The target is a Lon N-terminal domain-containing protein from Gammaproteobacteria.

Target sequence: MQEFAKIAIFPIPDMVAFPGTEVPLHVFEPRYRKMVEESVARNQMIAVCNIEKQISPAKKNSSLQEVLTSNQATYQPRTIFSAGFCNPPEKTKDGRLYVTINIAQRYKLIEEIQTLPYRIAKCSELHDDSTESEALVPLQTKIVNSLTMLTSLESPPQVNGFDRISWLSVDPISFSFKIFQLLRFDSETMQTLLEMTNPKQRLNTISEILNQI

Starting minibinder sequence: MAKDKLIIKGFELIGPNKLKVKLVFEVNGRKIELTKTVKAKDLAELLKESGDKKALEFFKKQFEEAKKEKKIREFEMEDEALLKLFKKLAKQ

A model of the two together, with the target as the first chain:
């Protein structure tokens, strides 16, 4: 039996999020404010999706009031994305929402089941191929060493600092996702990495990119 | 041909001497962003070591402004000497 989830779709240009990360968002459009409020009330996941293309443009030179009272651009989402649960939002006096989405899993869009006022889709979870975690540890270690050296602002740099130990203690597959809390590539590269179901390929690609520095 | 760069794109003051800093490496036409929590003292020492007195003074001003009122500082501070220092440290 294939299990499906109903997920609210939040398409955001050039945004790719990964399992185990937190995504802070500033939500001002009426449809997405409604989406956040209803998803929190229903305990429904929200997907953070990069876009395939823009379907209709945003209004130019929108005033604050126009932005708060009308929807903006319409986008076609990518069919592979990540989703998670939204914390209760912080609401401003003018109705804007500050939210954090805690990303849980990756999903593939199967079927759109609601279009308005915001999209809801039937989605299936995207799983990695079976891989022995021990085989991934050398790649994880190489990546952590590269990041430790690149982000050391101490003089001299710390090789076995707290961040290194913490990252090496994470399961390698989880590491391959959680590292994007602090690391960002261009959005197409990030989307390609998200879509990879071979965790060795994903880790190797991350390592190769970091070696270019 | 585009020159390799390290850009500091601001920081968030998250404690008395603690910053969440956004680093942007532009190398071989690829842009790689890293966010790192650092001690403000360590970043100041690194800027001093790079020899860029203007960057150090700019950072100190941004840090003092963050302590006053606006904890999130957005700017772009490019330093070629700092990139070379980071590359040297990364190879060790």
């Amino acid at each position: 039996m294939q299990e499906f989830a109903k997920i609210a779709i939040f398409p955001i240009p050039d945004m790719v999020a990964f399992p185990g990360t937190e995504v802070p968002l500033h939500v001002f459009e009426p449809r997405y404010r409604k989406m956040v409020e209803e998803s929190v009330a229903r305990n429904q996941m929200i997907a953070v999706c990069n876009i395939e293309k823009q379907i209709s443009p945003a209004k130019k030179n929108s005033s604050l009031q126009e932005v708060l009272t009308s929807n903006q651009a319409t986008y076609q989402p990518r069919t592979i994305f990540s989703a998670g649960f939204c914390n209760p939002p912080e609401k401003t006096k003018d109705g804007r929402l500050y939210v954090t989405i805690n990303i849980a899993q990756r999903y593939k869009l199967i079927e759109e089941i609601q279009t308005l006022p915001y999209r809801i889709a039937k989605c299936s979870e995207l799983h990695d191929d079976s891989t022995e975690s021990e085989a991934l540890v050398p790649l994880q270690t190489k990546i952590v060493n590269s990041l430790t050296m690149l982000t050391s602002l101490e003089s001299p740099p710390q090789v076995n600092g707290f961040d290194r130990i913490s990252w090496l203690s994470v399961d390698p597959i989880s590491f391959s996702f959680k590292i994007f809390q602090l690391l960002r590539f261009d959005s197409e590269t990030m989307q390609t990495l998200l879509e990879m179901t071979n965790p060795k390929q994903r880790l190797n690609t991350i390592s190769e990119i970091l070696n270019q520095i | 041909m585009a020159k390799d760069k390290l850009i500091i794109k601001g920081f968030e003051l998250i404690g008395p001497n603690k910053l969440k800093v956004k680093l942007v490496f532009e190398v071989n036409g690829r842009k790689i962003e890293l966010t790192k929590t650092v001690k403000a003292k360590d970043l100041a020492e690194l800027l001093k070591e790079s020899g860029d007195k203007k960057a150090l003074e700019f950072f100190k001003k941004q840090f003092e402004e963050a302590k006053k009122e606006k904890k999130i500082r957005e700017f772009e501070m490019e330093d070629e000497a700092l990139l070379k220092l980071f590359k040297k440290l990364a190879k060790q």

All structures and binding effects described here are computational predictions, not measurements.

## Candidate 1: R30→Y

The R30→Y change is predicted to be neutral for binding. On binder strand 3, arginine forms a salt bridge with target D186 and hydrogen bonds with T189 and Q212. Tyrosine gives these up but packs against target I209 and Q212, while binder N28 gains a hydrogen bond to Q212, which may compensate. The starting design remains the baseline.

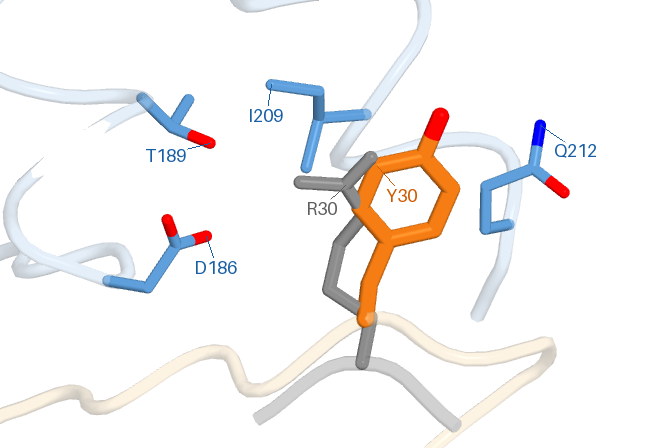
R30→Y beside target D186, T189, I209 and Q212, with the old side chain gray, the new one orange and target residues blue. Dashes in these pictures mark polar contacts in a single prediction; some don't hold up in repeat predictions, and the text doesn't count them.

## Candidate 2: A90→T

In binder helix 3, A90→T leaves predicted binding about as it is. Threonine rests against target M149, which alanine only grazes, but the added contact brings no evident benefit and is not kept.

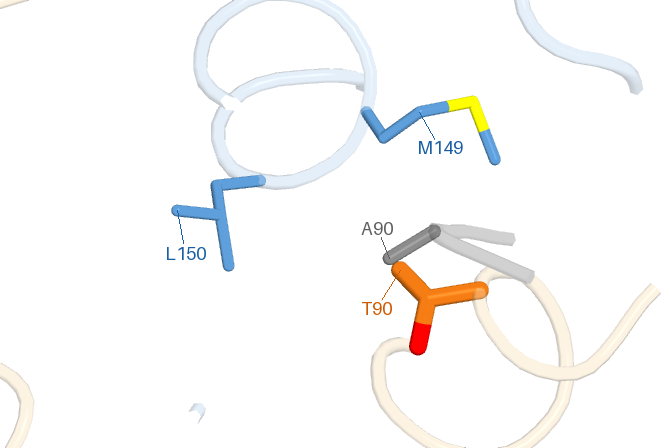
A90→T with target M149 and L150.

## Candidate 3: L34→I

Binding is computed for L34→I, which improves it. Both side chains reach from strand 3 to target L147, T151 and L183, and binder L89 now also meets target M149. The β-branched isoleucine may suit the strand better while preserving its hydrophobic contacts. L34→I enters the baseline.

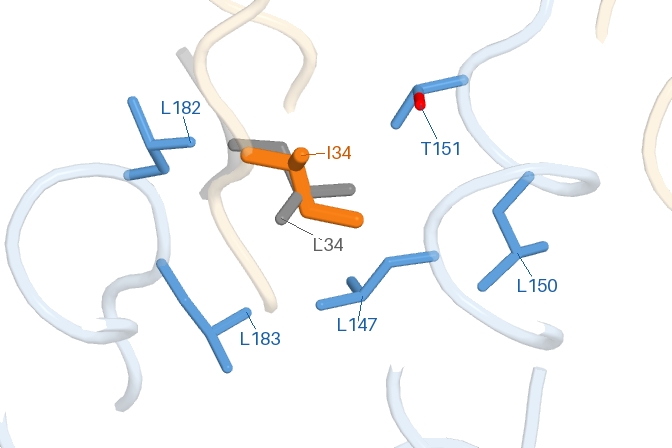
L34→I with target L147, T151 and L183.

## Candidate 4: I32→Y

With I32→Y, the binder is predicted to bind far less tightly. Isoleucine on strand 3 sits against target F185, I209 and I213. The variant cannot be placed reliably, so its contacts are unknown, but a large ring with a polar hydroxyl plausibly fits this hydrophobic patch poorly. The baseline keeps I32.

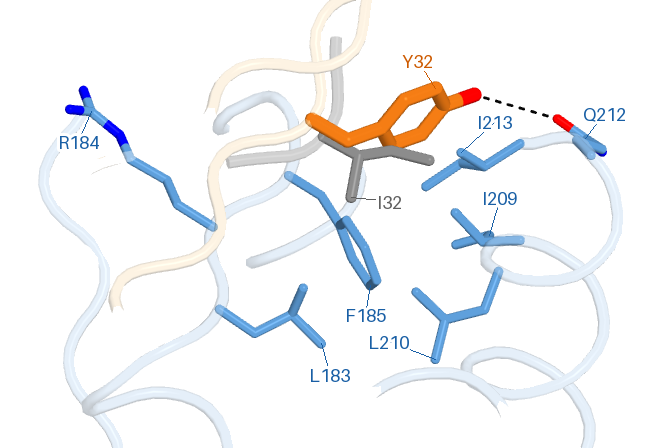
I32→Y with target F185, I209 and I213.

## Candidate 5: I32→L

The I32→L change greatly hurts predicted binding and is not retained. Again, no dependable arrangement of the complex emerges. Because leucine matches isoleucine in size and hydrophobicity, the patch around target F185 appears sensitive to side-chain shape, although leucine's weaker preference for strands could also contribute.

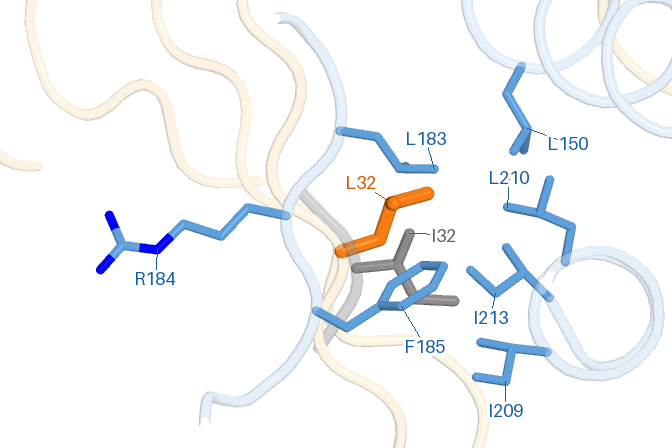
I32→L among target L183, F185, I209 and I213.

## Candidate 6: L46→A

In binder helix 1, L46→A leaves modelled binding essentially unchanged. Alanine loses most of leucine's contact with target L153, and hydrogen bonds from binder R30 and E49 to the target disappear. Binder L43 gains contact with L153, possibly offsetting these losses. The baseline keeps L46.

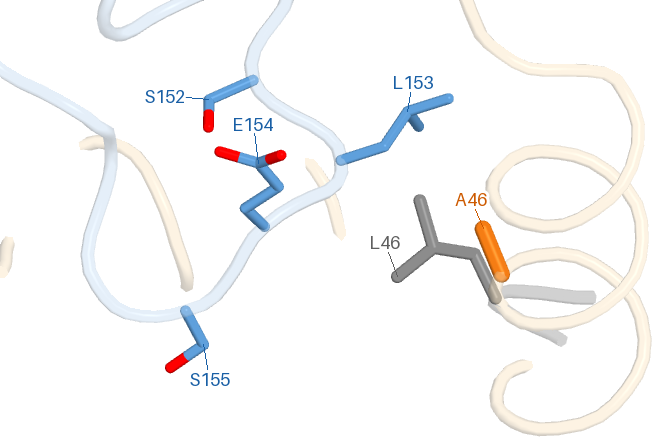
L46→A beside target S152, L153, E154 and S155.

## Candidate 7: L89→R

Binding is modelled for L89→R, which strengthens it. Arginine in helix 3 preserves leucine's packing against target M149 and P157 and adds hydrogen bonds to the backbone of target S152 and E154. Its aliphatic stem probably stands in for leucine while its guanidinium group engages the loop's carbonyls. The substitution joins L34→I in the baseline.

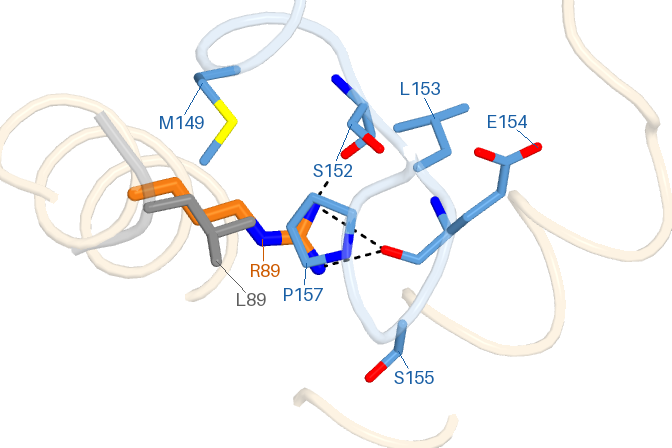
L89→R with target M149, S152, E154 and P157.

## Candidate 8: F86→I

With F86→I, the binder is expected to bind more tightly. In helix 3, phenylalanine contacts target L150 and L153, whereas isoleucine here contacts only L150. Binder F25 gains packing against L150 and binder K36 a hydrogen bond to the target T151 backbone, although binder R30 loses its links to target D186 and T189. The smaller side chain may let its neighbours settle against the target. F86→I is carried forward.

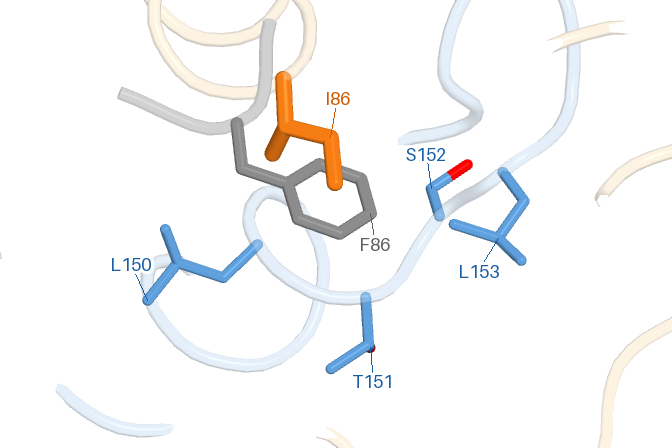
F86→I with target L150 and L153.

## Candidate 9: D42→Y

The D42→Y change hurts predicted binding. Aspartate in helix 1 lies against target L153 and E154, close to the latter's negative charge. Tyrosine removes that like-charge pairing but touches only E154, and binder K36 loses a hydrogen bond to target T151. These losses may outweigh any electrostatic relief. D42 stays.

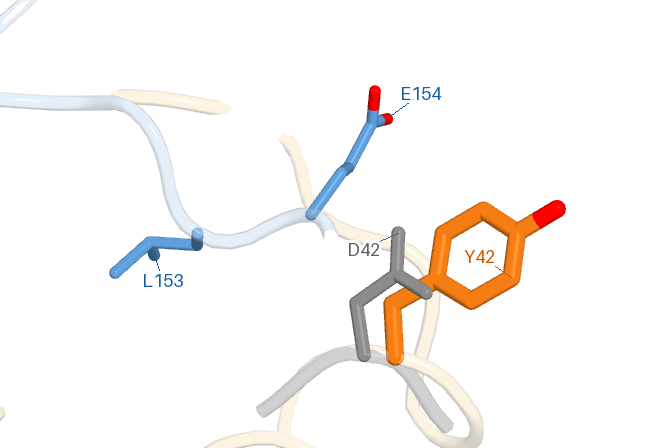
D42→Y with target L153 and E154.

## Candidate 10: D4→T

In a binder loop, D4→T strengthens predicted binding. Aspartate has no persistent target contact, and threonine only brushes target Q212 and I213. Packing shifts elsewhere, with binder L23 reaching target L153 and binder I34 reaching target L150, while some other contacts lapse. The effect may be indirect, as threonine's own contacts hardly explain it. D4→T enters the baseline.

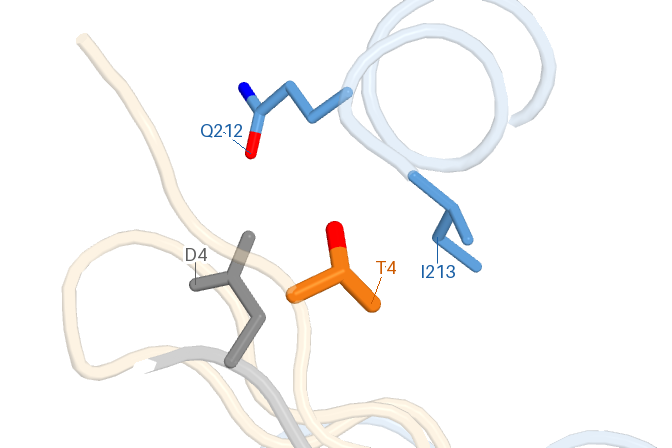
D4→T with target Q212 and I213.

## Candidate 11: R89→E

Binding is computed for R89→E, which weakens it sharply. Glutamate still lies against target P157 but cannot donate arginine's hydrogen bonds to target S152 and E154. It also brings negative charge toward a loop that already carries an acidic residue, which may add to the penalty. The baseline keeps R89.

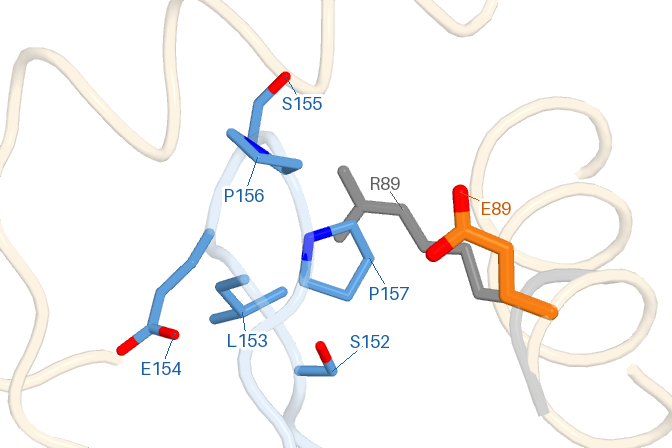
R89→E with target S152, E154 and P157.

## Candidate 12: L23→S

With L23→S, the modelled binder holds the target far less tightly. Leucine on strand 2 packs against target T151 and L153, whereas the small, polar serine makes no lasting contact. Binder V21 and L43 pick up contact with L153, apparently without replacing the lost hydrophobic surface. L23 is retained.

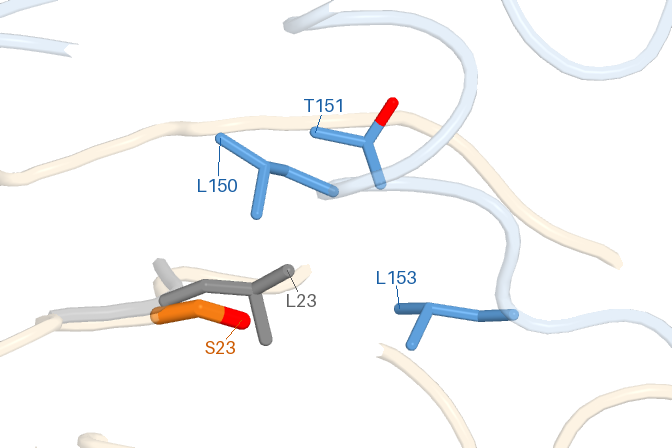
L23→S with target L150, T151 and L153.

## Candidate 13: L23→R

The L23→R change is predicted to hurt binding severely. Arginine forms a salt bridge with target E154 but abandons the packing against T151 and L153. Binder I34 also loses target T151 and F162, and binder T35 loses target L182. Together with serine, this suggests that the position needs nonpolar bulk, for which an ion pair is a poor exchange. The baseline is unchanged.

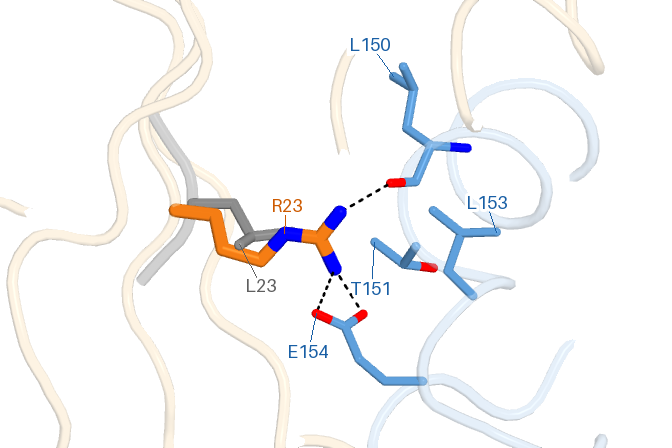
L23→R with target T151, L153 and E154.

## Candidate 14: R89→L

The reversion R89→L in the binder greatly weakens computed binding. Like glutamate, leucine keeps contact with target P157 but lacks the hydrogen bonds to S152 and E154. Since leucine is uncharged, losing arginine's polar interactions is a likelier shared cause than charge repulsion. R89 stays.

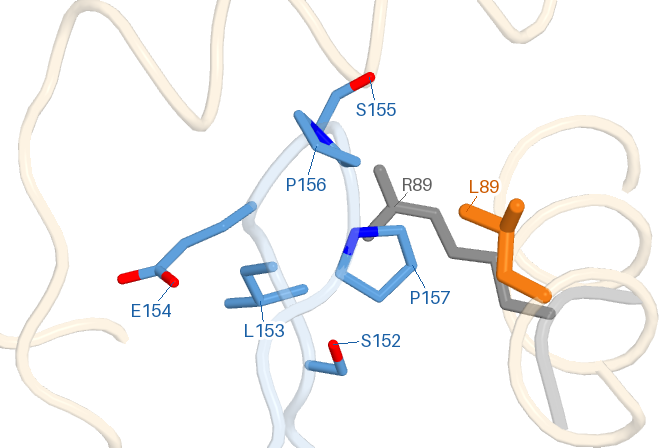
R89→L beside target S152, E154 and P157.

## Candidate 15: D42→R

Binding is modelled for D42→R, which reduces it greatly. Despite its opposite charge, arginine merely rests against target E154, as aspartate does. Binder K36 loses its salt bridge to E154, but that loss also accompanies substitutions at binder positions 23 and 89, so the contacts offer no specific explanation. The substitution is not kept.

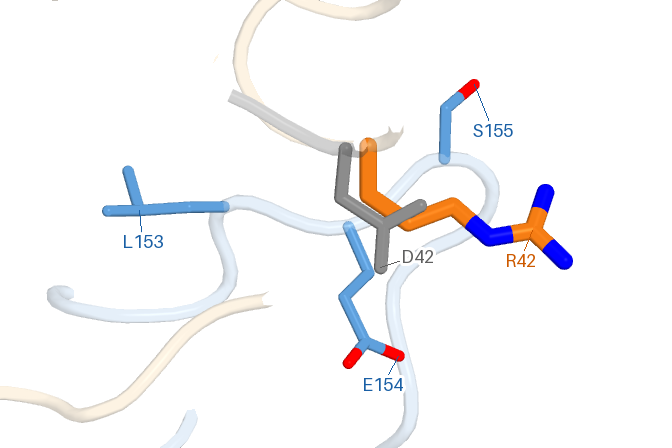
D42→R with target L153, E154 and S155.

## Candidate 16: I32→F

With I32→F, the binder is predicted to bind less tightly. Phenylalanine meets the same target residues, F185, I209 and I213, while binder R89 loses a hydrogen bond to target S152. Taken with tyrosine and leucine, this suggests that hydrophobicity alone is insufficient and that isoleucine's β-branched shape matters. I32 remains.

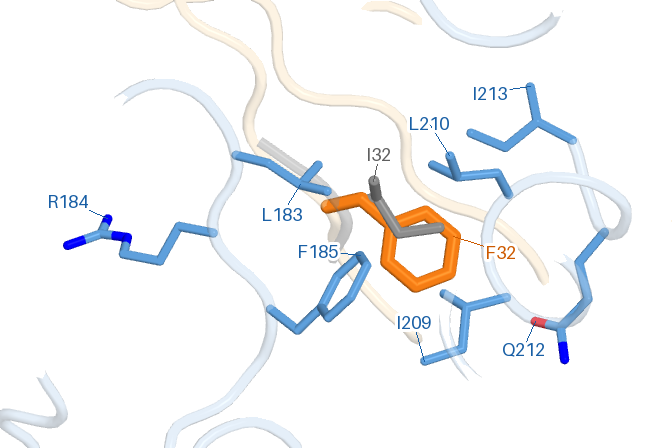
I32→F with target F185, I209 and I213.

## Candidate 17: K87→D

The K87→D change is about neutral for predicted binding. Lysine in helix 3 only skims target I213, and aspartate has no consistent contact, so the position is probably too peripheral for charge reversal to matter. The baseline keeps K87.

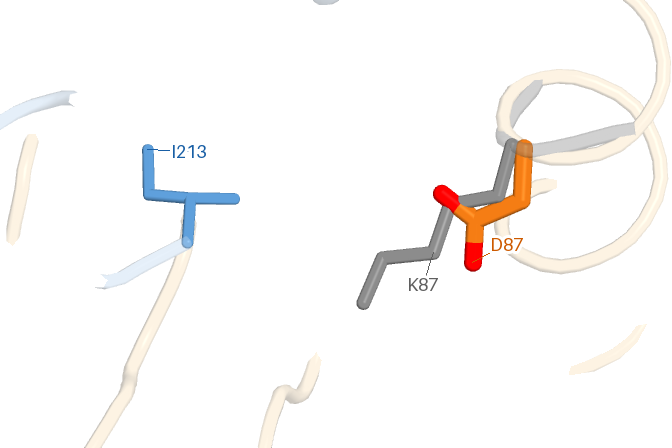
K87→D with target I213.

## Candidate 18: D42→V

In binder helix 1, D42→V weakens modelled binding and is not adopted. Valine still touches target E154, but binder I34 and E45 lose packing against target F162 and S155, respectively, and binder R89 loses a hydrogen bond to target S152. Aspartate thus outperforms aromatic, basic and aliphatic replacements, for reasons its direct contacts do not reveal.

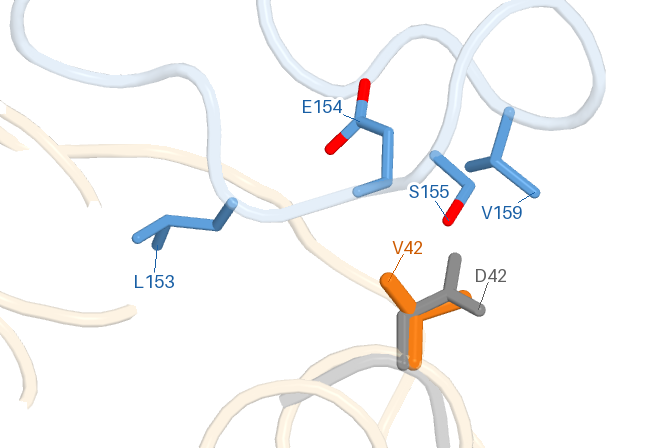
D42→V with target L153, E154 and S155.

## Final design and target preferences

The best design is candidate 10, which carries D4→T/L34→I/F86→I/L89→R. It is predicted to bind far better than the starting design, and its interface is modelled with confidence.

Final sequence: MAKTKLIIKGFELIGPNKLKVKLVFEVNGRKIEITKTVKAKDLAELLKESGDKKALEFFKKQFEEAKKEKKIREFEMEDEALLKLIKKRAKQ

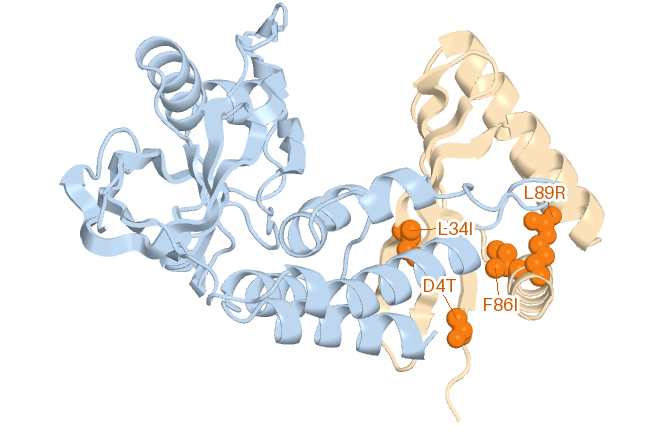
The final complex, with the target pale blue, the binder pale orange and the side chains of D4→T/L34→I/F86→I/L89→R as orange spheres.

The predictions favor a binder that pairs a strand with the target and surrounds it with closely fitting hydrophobic side chains. Binder E33 and T35 make backbone hydrogen bonds with target R184 and L182. Beside them, isoleucine is preferred at binder position 32, against target F185, I209 and I213, and at position 34, against target L147, L150, T151 and F162. Binder L23 and I86 supply aliphatic packing around target L150, T151 and L153.

Among polar binder residues, the predictions favor arginine at 89, donating hydrogen bonds to the target loop at S152 and E154. They also prefer aspartate at 42 and threonine at 4, for less clear reasons. Binder positions 30, 46, 87 and 90 each tolerate the one substitution tried. The changes to avoid are leucine or aromatic residues at 32, polar or charged residues at 23, loss of the hydrogen-bond donor at 89, and replacing D42 merely because it lies near an acidic target residue.